Researcher: The target is a polysaccharide pyruvyl transferase domain-containing protein from Actinobacillus.

Target sequence: MKILTSNPHFKIKLTSKNIIRKILINFHRLRLLFTSQINAMRTDKESNQNLNVKRSLANDLSLVASFGTDNYQASLYSAKQFLKLIDLYEEVKTDRLHVAVGAYLLNKKLSIYNNGYYKCKGVYEQSMSHSNNVTFIE

Starting minibinder: SVRARQLKLIDEISAALDRRPKTKKQLKSVIRKMLKLLKLATDNSDKADAALLKEAVKEAEAMLAKL

Predicted complex (target, then binder):
């Protein structure tokens, strides 16, 4: 069997699951021709269905940038791709805490959606409520 | 092999997206390749990849309508 896709200096095992993430990352660079905003809402079962927001698997940045956490290099690569994806956009809308924290640290215009769970609201109130760039949406 | 076809197609799609298709013709060409990859993912029962690709194709088709 050929080893077909691994760049030797990466040490990340590239499977069919991981490889398609490369397409999705480049797809976000294409989106910049049409918008500077990302609607990065969670798409899993923890989604607050009472929020009237559009959700897309391709825009759930935690999923797009997930190359696994089985080893340090995969976690590092995932974290780098995650921050690079957020950094592409000027404005971020999200209900995921890690997306909100990343966008805040990158000085993005940020809208945080939270309903029924206090993690995002508490972090907003403690760390972000003084910023003119950050809005919390109940 | 199926794996080799997938990898070649992924490289083609990634390169085309990196160049940021700016015309209707260029974007249609990328979408066709993405649909081929979606079919391969579906035929291999890779439901997670198929779902992600389907949503990316849907958004790319919306972009095409704007051009």
């Amino acid at each position: 069997m050929k080893i077909l896709t691994s760049n030797p200096h990466f040490k990340i095992k590239l499977t069919s699951k991981n490889i398609i993430r490369k397409i999705l990352i480049n797809f976000h660079r294409l989106r910049l021709l049409f918008t500077s905003q990302i609607n990065a809402m969670r798409t899993d079962k923890e989604s607050n269905q009472n929020l009237n927001v559009k959700r897309s698997l391709a825009n759930d940045l935690s999923l797009v940038a997930s190359f696994g956490t089985d080893n340090y290099q995969a976690s590092l690569y995932s974290a780098k791709q995650f921050l690079k994806l957020i950094d592409l956009y000027e404005e971020v809308k999200t209900d995921r805490l890690h997306v909100a924290v990343g966008a805040y640290l990158l000085n993005k215009k940020l809208s945080i959606y939270n309903n029924g769970y206090y993690k995002c609201k508490g972090v907003y109130e403690q760390s972000m409520s003084h910023s003119n760039n950050v809005t919390f949406i109940e | 092999s199926v794996r080799a076809r997938q990898l070649k197609l992924i490289d083609e799609i990634s390169a085309a997206l990196d160049r940021r298709p700016k015309t209707k013709k260029q974007l249609k060409s990328v979408i066709r390749k993405m649909l081929k990859l979606l079919k391969l993912a579906t035929d291999n029962s890779d439901k997670a990849d198929a779902a992600l690709l389907k949503e990316a194709v849907k958004e790319a088709e919306a972009m095409l309508a704007k051009l």

Modeller: Every structure and binding effect here is computed, not measured, and reflects how a structure prediction model judges the interface.

Researcher: The first design is L7V/A56E. Binder L7, in helix 1, rests on target I19, while A56, in helix 3, grazes target L24, F27 and A58. What happens?

Modeller: Predicted binding is about the same, so the start remains the running best. The pose shifts: V7 meets target L14, and E56 lies against target I23 and F27. Helix 1 trades contacts, with binder I10 leaving target I19 for K22, so gains and losses may cancel.

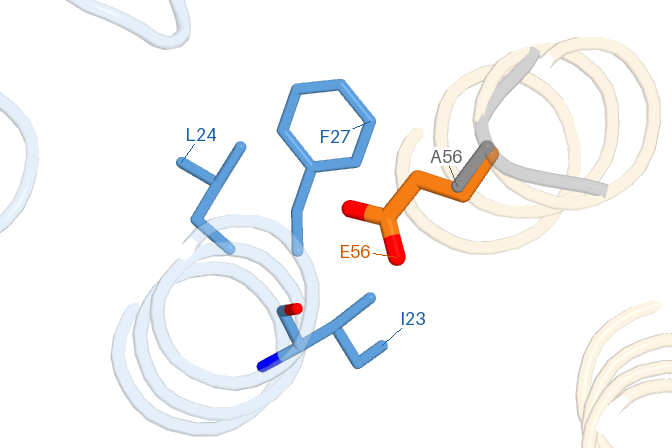
A56E near target I23, L24 and F27, with the old binder laid onto the new pose, the old side chain gray, the new one orange and target residues blue. Only one of the repeated predictions is pictured each time, with dashes for its possible hydrogen bonds; a bond that most other predictions lack is treated as absent in the text.

Researcher: What about D49T? This helix 3 aspartate touches target I20 and forms a salt bridge with target R21.

Modeller: The design is predicted to bind far worse, and the binder cannot be placed reliably. Threonine removes the negative charge beside a basic part of the target, which may explain the loss.

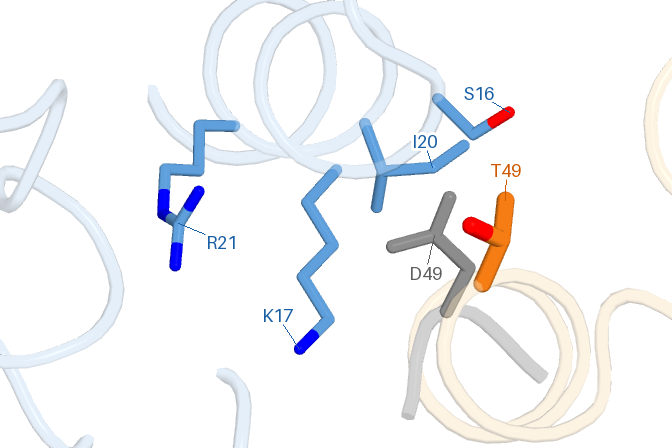
D49T beside target S16, K17, I20 and R21.

Researcher: R3M/D18E changes helix 1, where R3 hydrogen-bonds to the backbone of target L14 and D18 pairs with target R29.

Modeller: That design is far inferior by the score, with no dependable pose. Methionine cannot donate arginine's side-chain hydrogen bonds, and glutamate carries the charge farther out than aspartate. Either could be responsible.

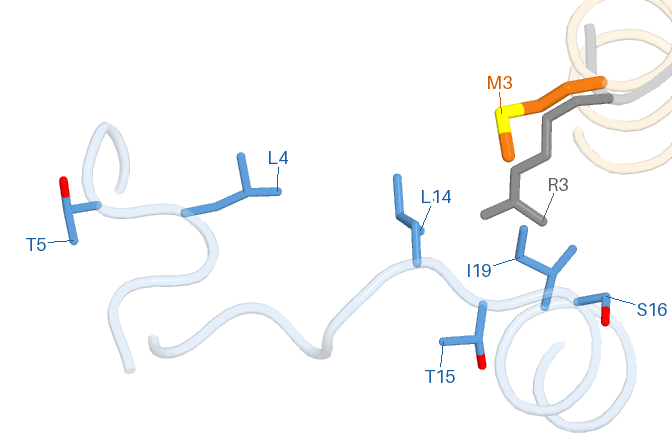
R3M with target L4, T5, L14, T15, S16 and I19.

Researcher: And R3V/A4E? Binder R3 has that bond to target L14, while A4 has no consistent partner.

Modeller: The pair is predicted to diminish binding. Neither new residue keeps in contact with the target. Losing the backbone hydrogen bond would fit both designs that replace R3, though neither isolates it.

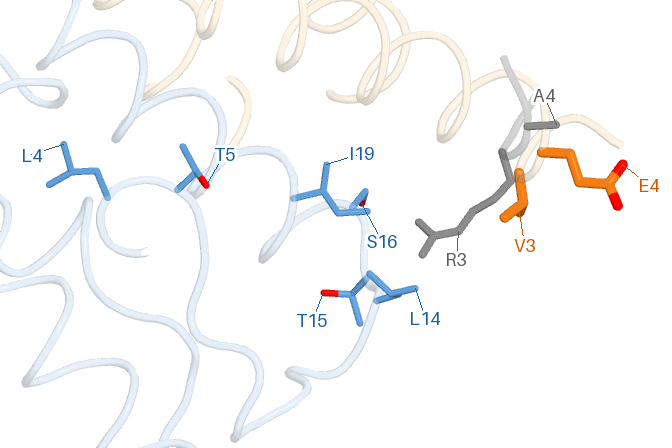
R3V/A4E near target L4, T5, L14, T15, S16 and I19.

Researcher: How does D49M/E55D fare? In helix 3, D49 contacts target I20 and R21, and E55 lies against target L57.

Modeller: It is predicted to bind much worse, and its placement is too uncertain to assign contacts. As with threonine, the missing charge at binder position 49 is a likely cause, although shortening E55 may contribute.

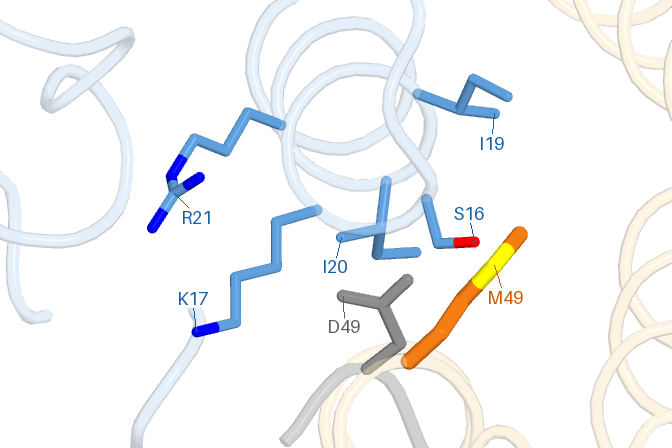
D49M among target S16, K17, I19, I20 and R21.

Researcher: L52M replaces a helix 3 leucine that sits against target L24 and L57. What follows?

Modeller: L52M is predicted to boost binding and joins the running best. Methionine keeps target L24 and reaches target L63 and V64 in place of L57. Its longer, flexible chain probably fits this hydrophobic patch better than branched leucine.

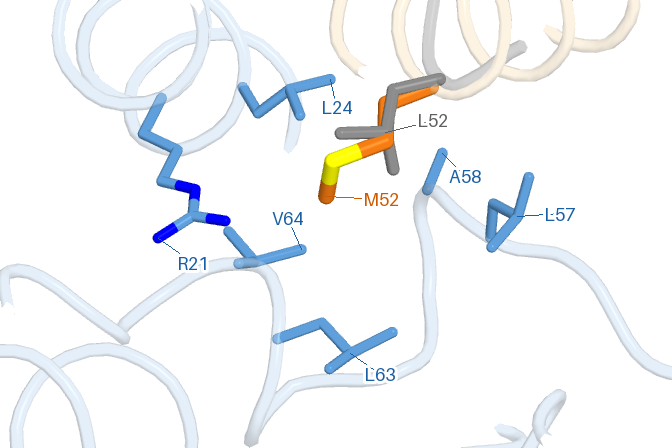
L52M with target R21, L24, L57, A58, L63 and V64.

Researcher: With M52 in place, binder D49 leans on target K17 and I20. What does D49N do?

Modeller: By the score it is far inferior, and no reliable pose emerges. Asparagine is close to aspartate in size and shape but neutral, which suggests that the charge matters.

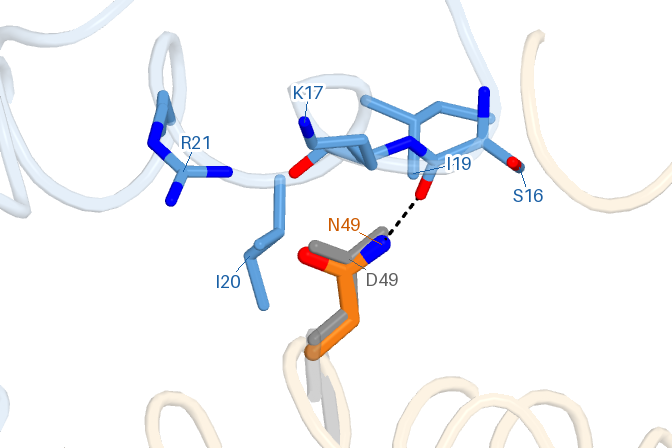
D49N near target S16, K17, I19, I20 and R21.

Researcher: Binder A56 now touches target F27. How about A56W?

Modeller: This design is predicted to bind worse. Tryptophan spreads across target I20, I23, L24, F27 and A58, but binder M52 loses target L24 and L63, and binder E59 loses its hydrogen bond to target N59. The large ring seems to gain contacts at its neighbours' expense.

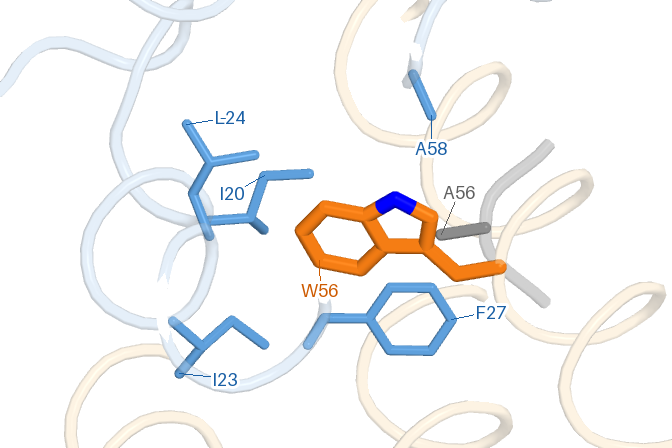
A56W with target I20, I23, L24, F27 and A58.

Researcher: D49A shortens the binder side chain lying against target K17 and I20. What is the result?

Modeller: It is predicted to diminish binding sharply, leaving the pose uncertain. Alanine generally suits helices, but that apparently cannot make up for the missing carboxylate.

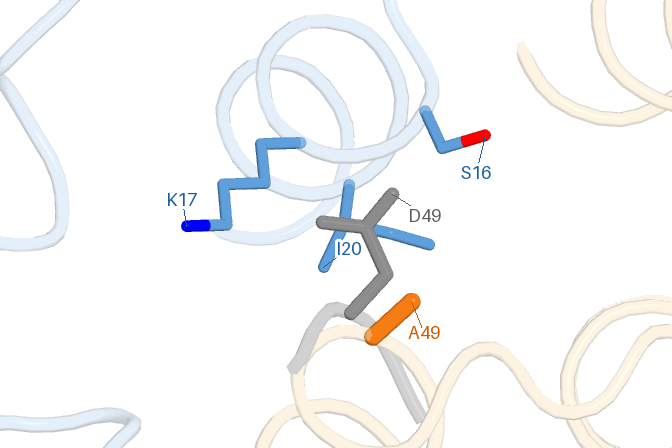
D49A beside target S16, K17 and I20.

Researcher: And D49W, which enlarges the same residue next to target K17 and I20?

Modeller: Predicted binding is far worse, again without a trustworthy pose. Small, polar and bulky replacements all fare badly here, and the loss of charge is their likeliest shared problem.

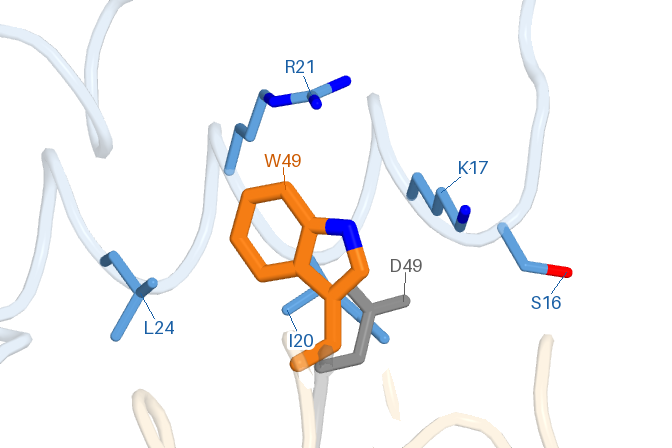
D49W near target S16, K17, I20, R21 and L24.

Researcher: L7K puts a charge where binder L7 meets target I19. Does it matter?

Modeller: The design is about level by the score, so L7 stays. Lysine makes no lasting target contact, suggesting that the leucine's contact contributes little.

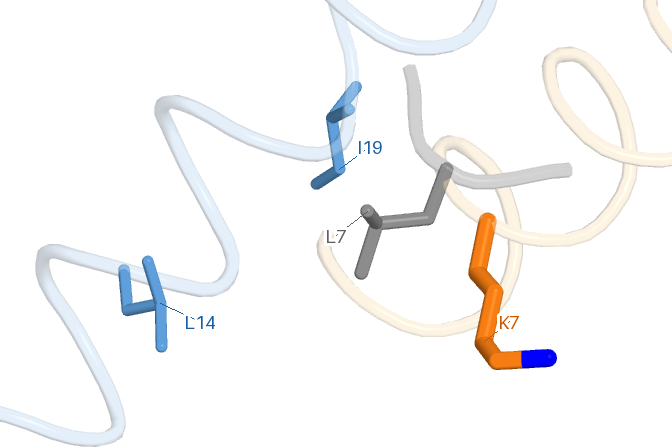
L7K with target L14 and I19.

Researcher: A41K/K66Q changes helices 2 and 3. In the running best, neither old residue touches the target consistently.

Modeller: The pair is superior by the score, and both substitutions carry forward. Q66 settles against target F34, and binder L17 gains contact with target I23 and F27. K41 has no stable partner in this design. Neutral glutamine may sit more comfortably by the aromatic ring than lysine, but neither substitution can be credited alone.

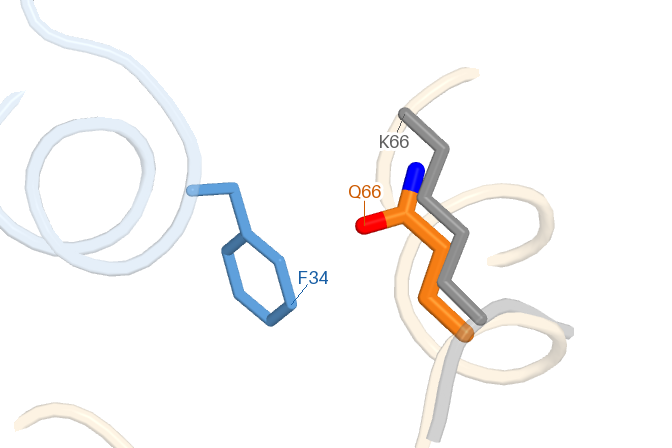
K66Q beside target F34.

Researcher: What of A15G/A56L? Binder A15, in helix 1, has no regular target contact, and A56 touches target F27.

Modeller: Predicted binding hardly changes, and neither is kept. L56 contacts target L24 and F27. Binder D11 gains a salt bridge to target K22 and binder E55 a hydrogen bond to target S56, while binder E59 loses its packing against target R31 and its bond to N59. These exchanges may balance.

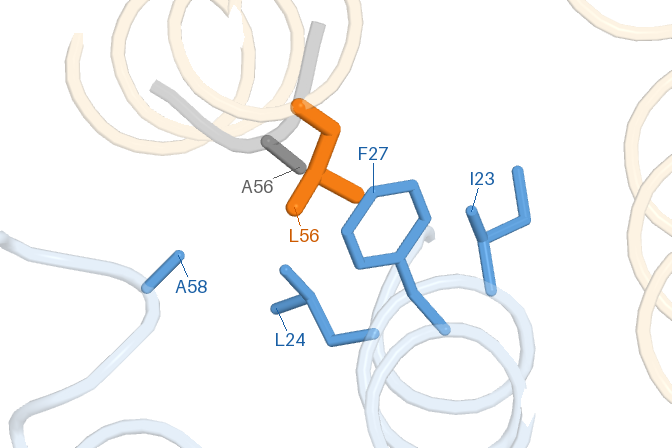
A56L with target I23, L24, F27 and A58.

Researcher: S45Q alters a binder loop serine that hydrogen-bonds to target S16. How does it compare?

Modeller: It roughly ties with the running best by the score and is not adopted. Glutamine only brushes target S16, so that hydrogen bond appears dispensable.

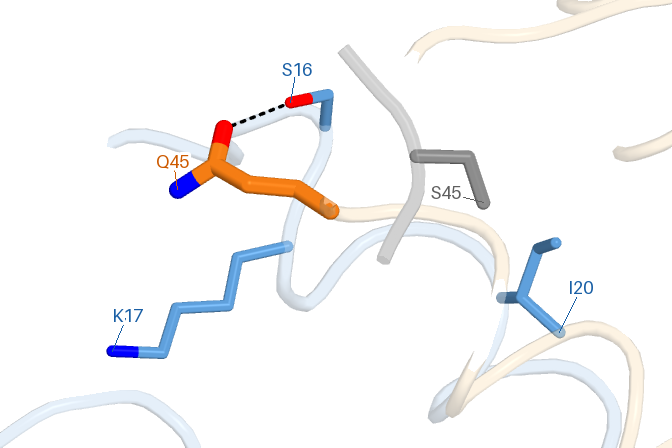
S45Q near target S16, K17 and I20.

Researcher: And S14A? This helix 1 serine bonds to target N26 through both its backbone and its side chain.

Modeller: The design is predicted to bind about as well, and S14 stays. Alanine lacks the hydroxyl but preserves the backbone hydrogen bond, which may be enough.

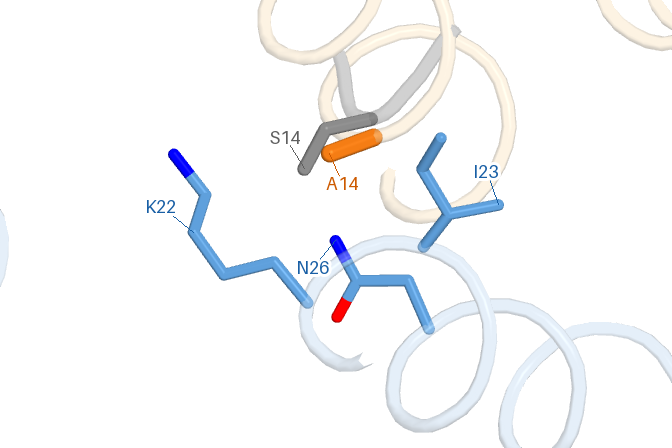
S14A beside target K22, I23 and N26.

Researcher: A60L enlarges a helix 3 residue that only just reaches target F27. What happens?

Modeller: This design is predicted to bind better and becomes the running best. Leucine nestles against target F27 and L30, probably filling hydrophobic space that alanine leaves open. The pose also shifts: binder I10 and I13 give up target I19 and I23, respectively, and engage target N26, while binder S14 bonds to target R29. Some of the benefit may come from that rearrangement.

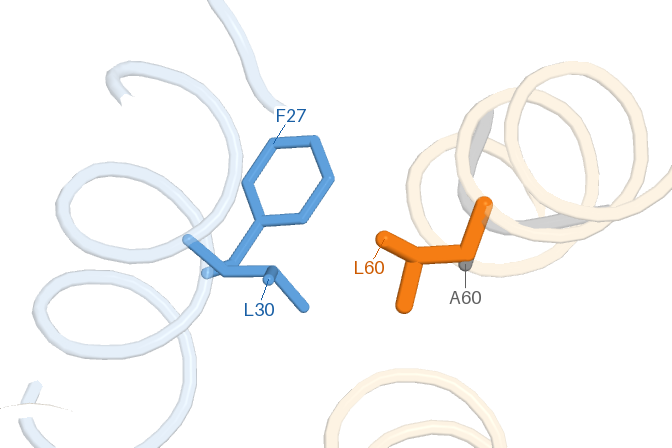
A60L with target F27 and L30.

Researcher: With L60 present, binder A56 still rests on target F27. What does A56Y do?

Modeller: It is predicted to diminish binding greatly. Tyrosine contacts target L24, F27 and A58 and hydrogen-bonds to the backbone of A58. However, binder M52 loses target L24 and L63, as it does with tryptophan, and binder M34 loses target I23. Large rings seem to crowd this site, whereas glutamate and leucine are tolerated in their paired designs.

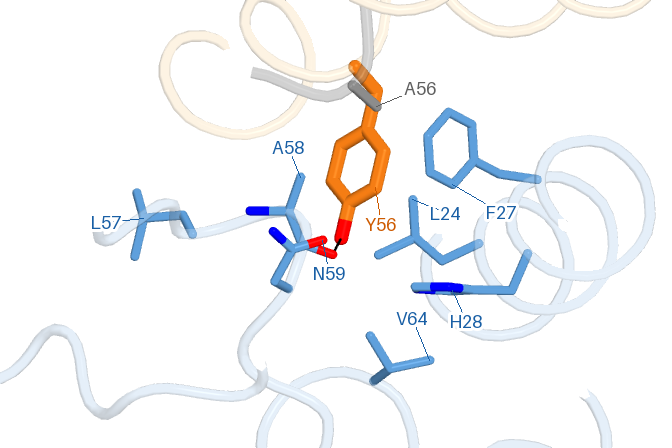
A56Y among target L24, F27, H28, L57, A58, N59 and V64.

Researcher: L27K replaces a helix 2 leucine that touches target L33 and F34. How does it fare?

Modeller: There is little difference by the score, so the running best stands. K27 retains target L33 but not F34, and binder K41 loses a contact it has by now made with target I19. Lysine's hydrocarbon stem may partly stand in for leucine.

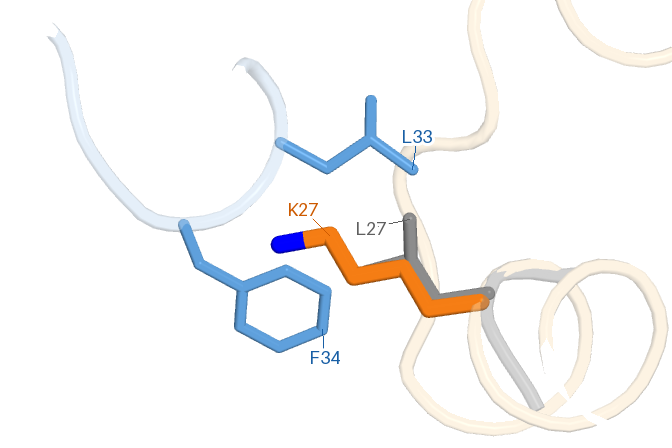
L27K beside target L33 and F34.

Researcher: Which design is best overall?

Modeller: The one carrying A41K/L52M/A60L/K66Q. It is predicted to bind far better than the start, and its interface is modelled with confidence.

Final sequence: SVRARQLKLIDEISAALDRRPKTKKQLKSVIRKMLKLLKLKTDNSDKADAAMLKEAVKELEAMLAQL

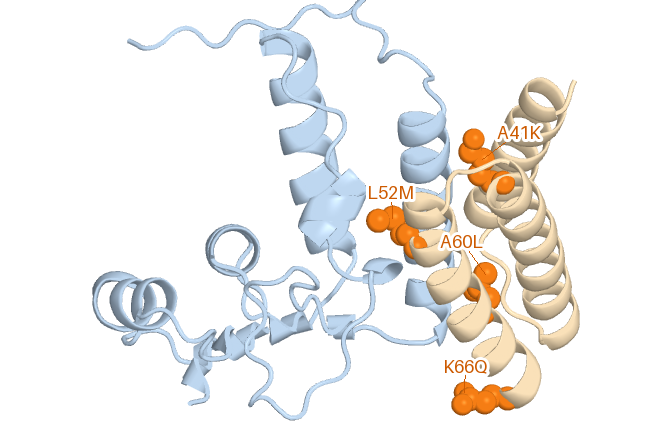
The whole final complex, with the target pale blue, the binder pale orange and the side chains of A41K/L52M/A60L/K66Q as orange spheres.

Researcher: What does this target want from a binder?

Modeller: The predictions favor aspartate at binder position 49, which in the final complex touches target I20 and forms a salt bridge with target K17. They also favor fitted hydrophobic side chains along helix 3: methionine at 52 against target L24, L57 and L63, and leucine at 60 against target F27 and L30.

Binder K41 and Q66 are favored as a pair, though in the final pose it is K41 that engages the target, at S16, I19, I20 and I23. Keeping binder R3 for the backbone of target L14, and D18 for target R29, looks prudent on the evidence of paired substitutions. Binder positions 7, 14, 27 and 45 tolerate the changes tried.

The predictions argue against neutral residues at 49 and large aromatic rings at 56, where alanine suffices and appears to leave room for binder M52.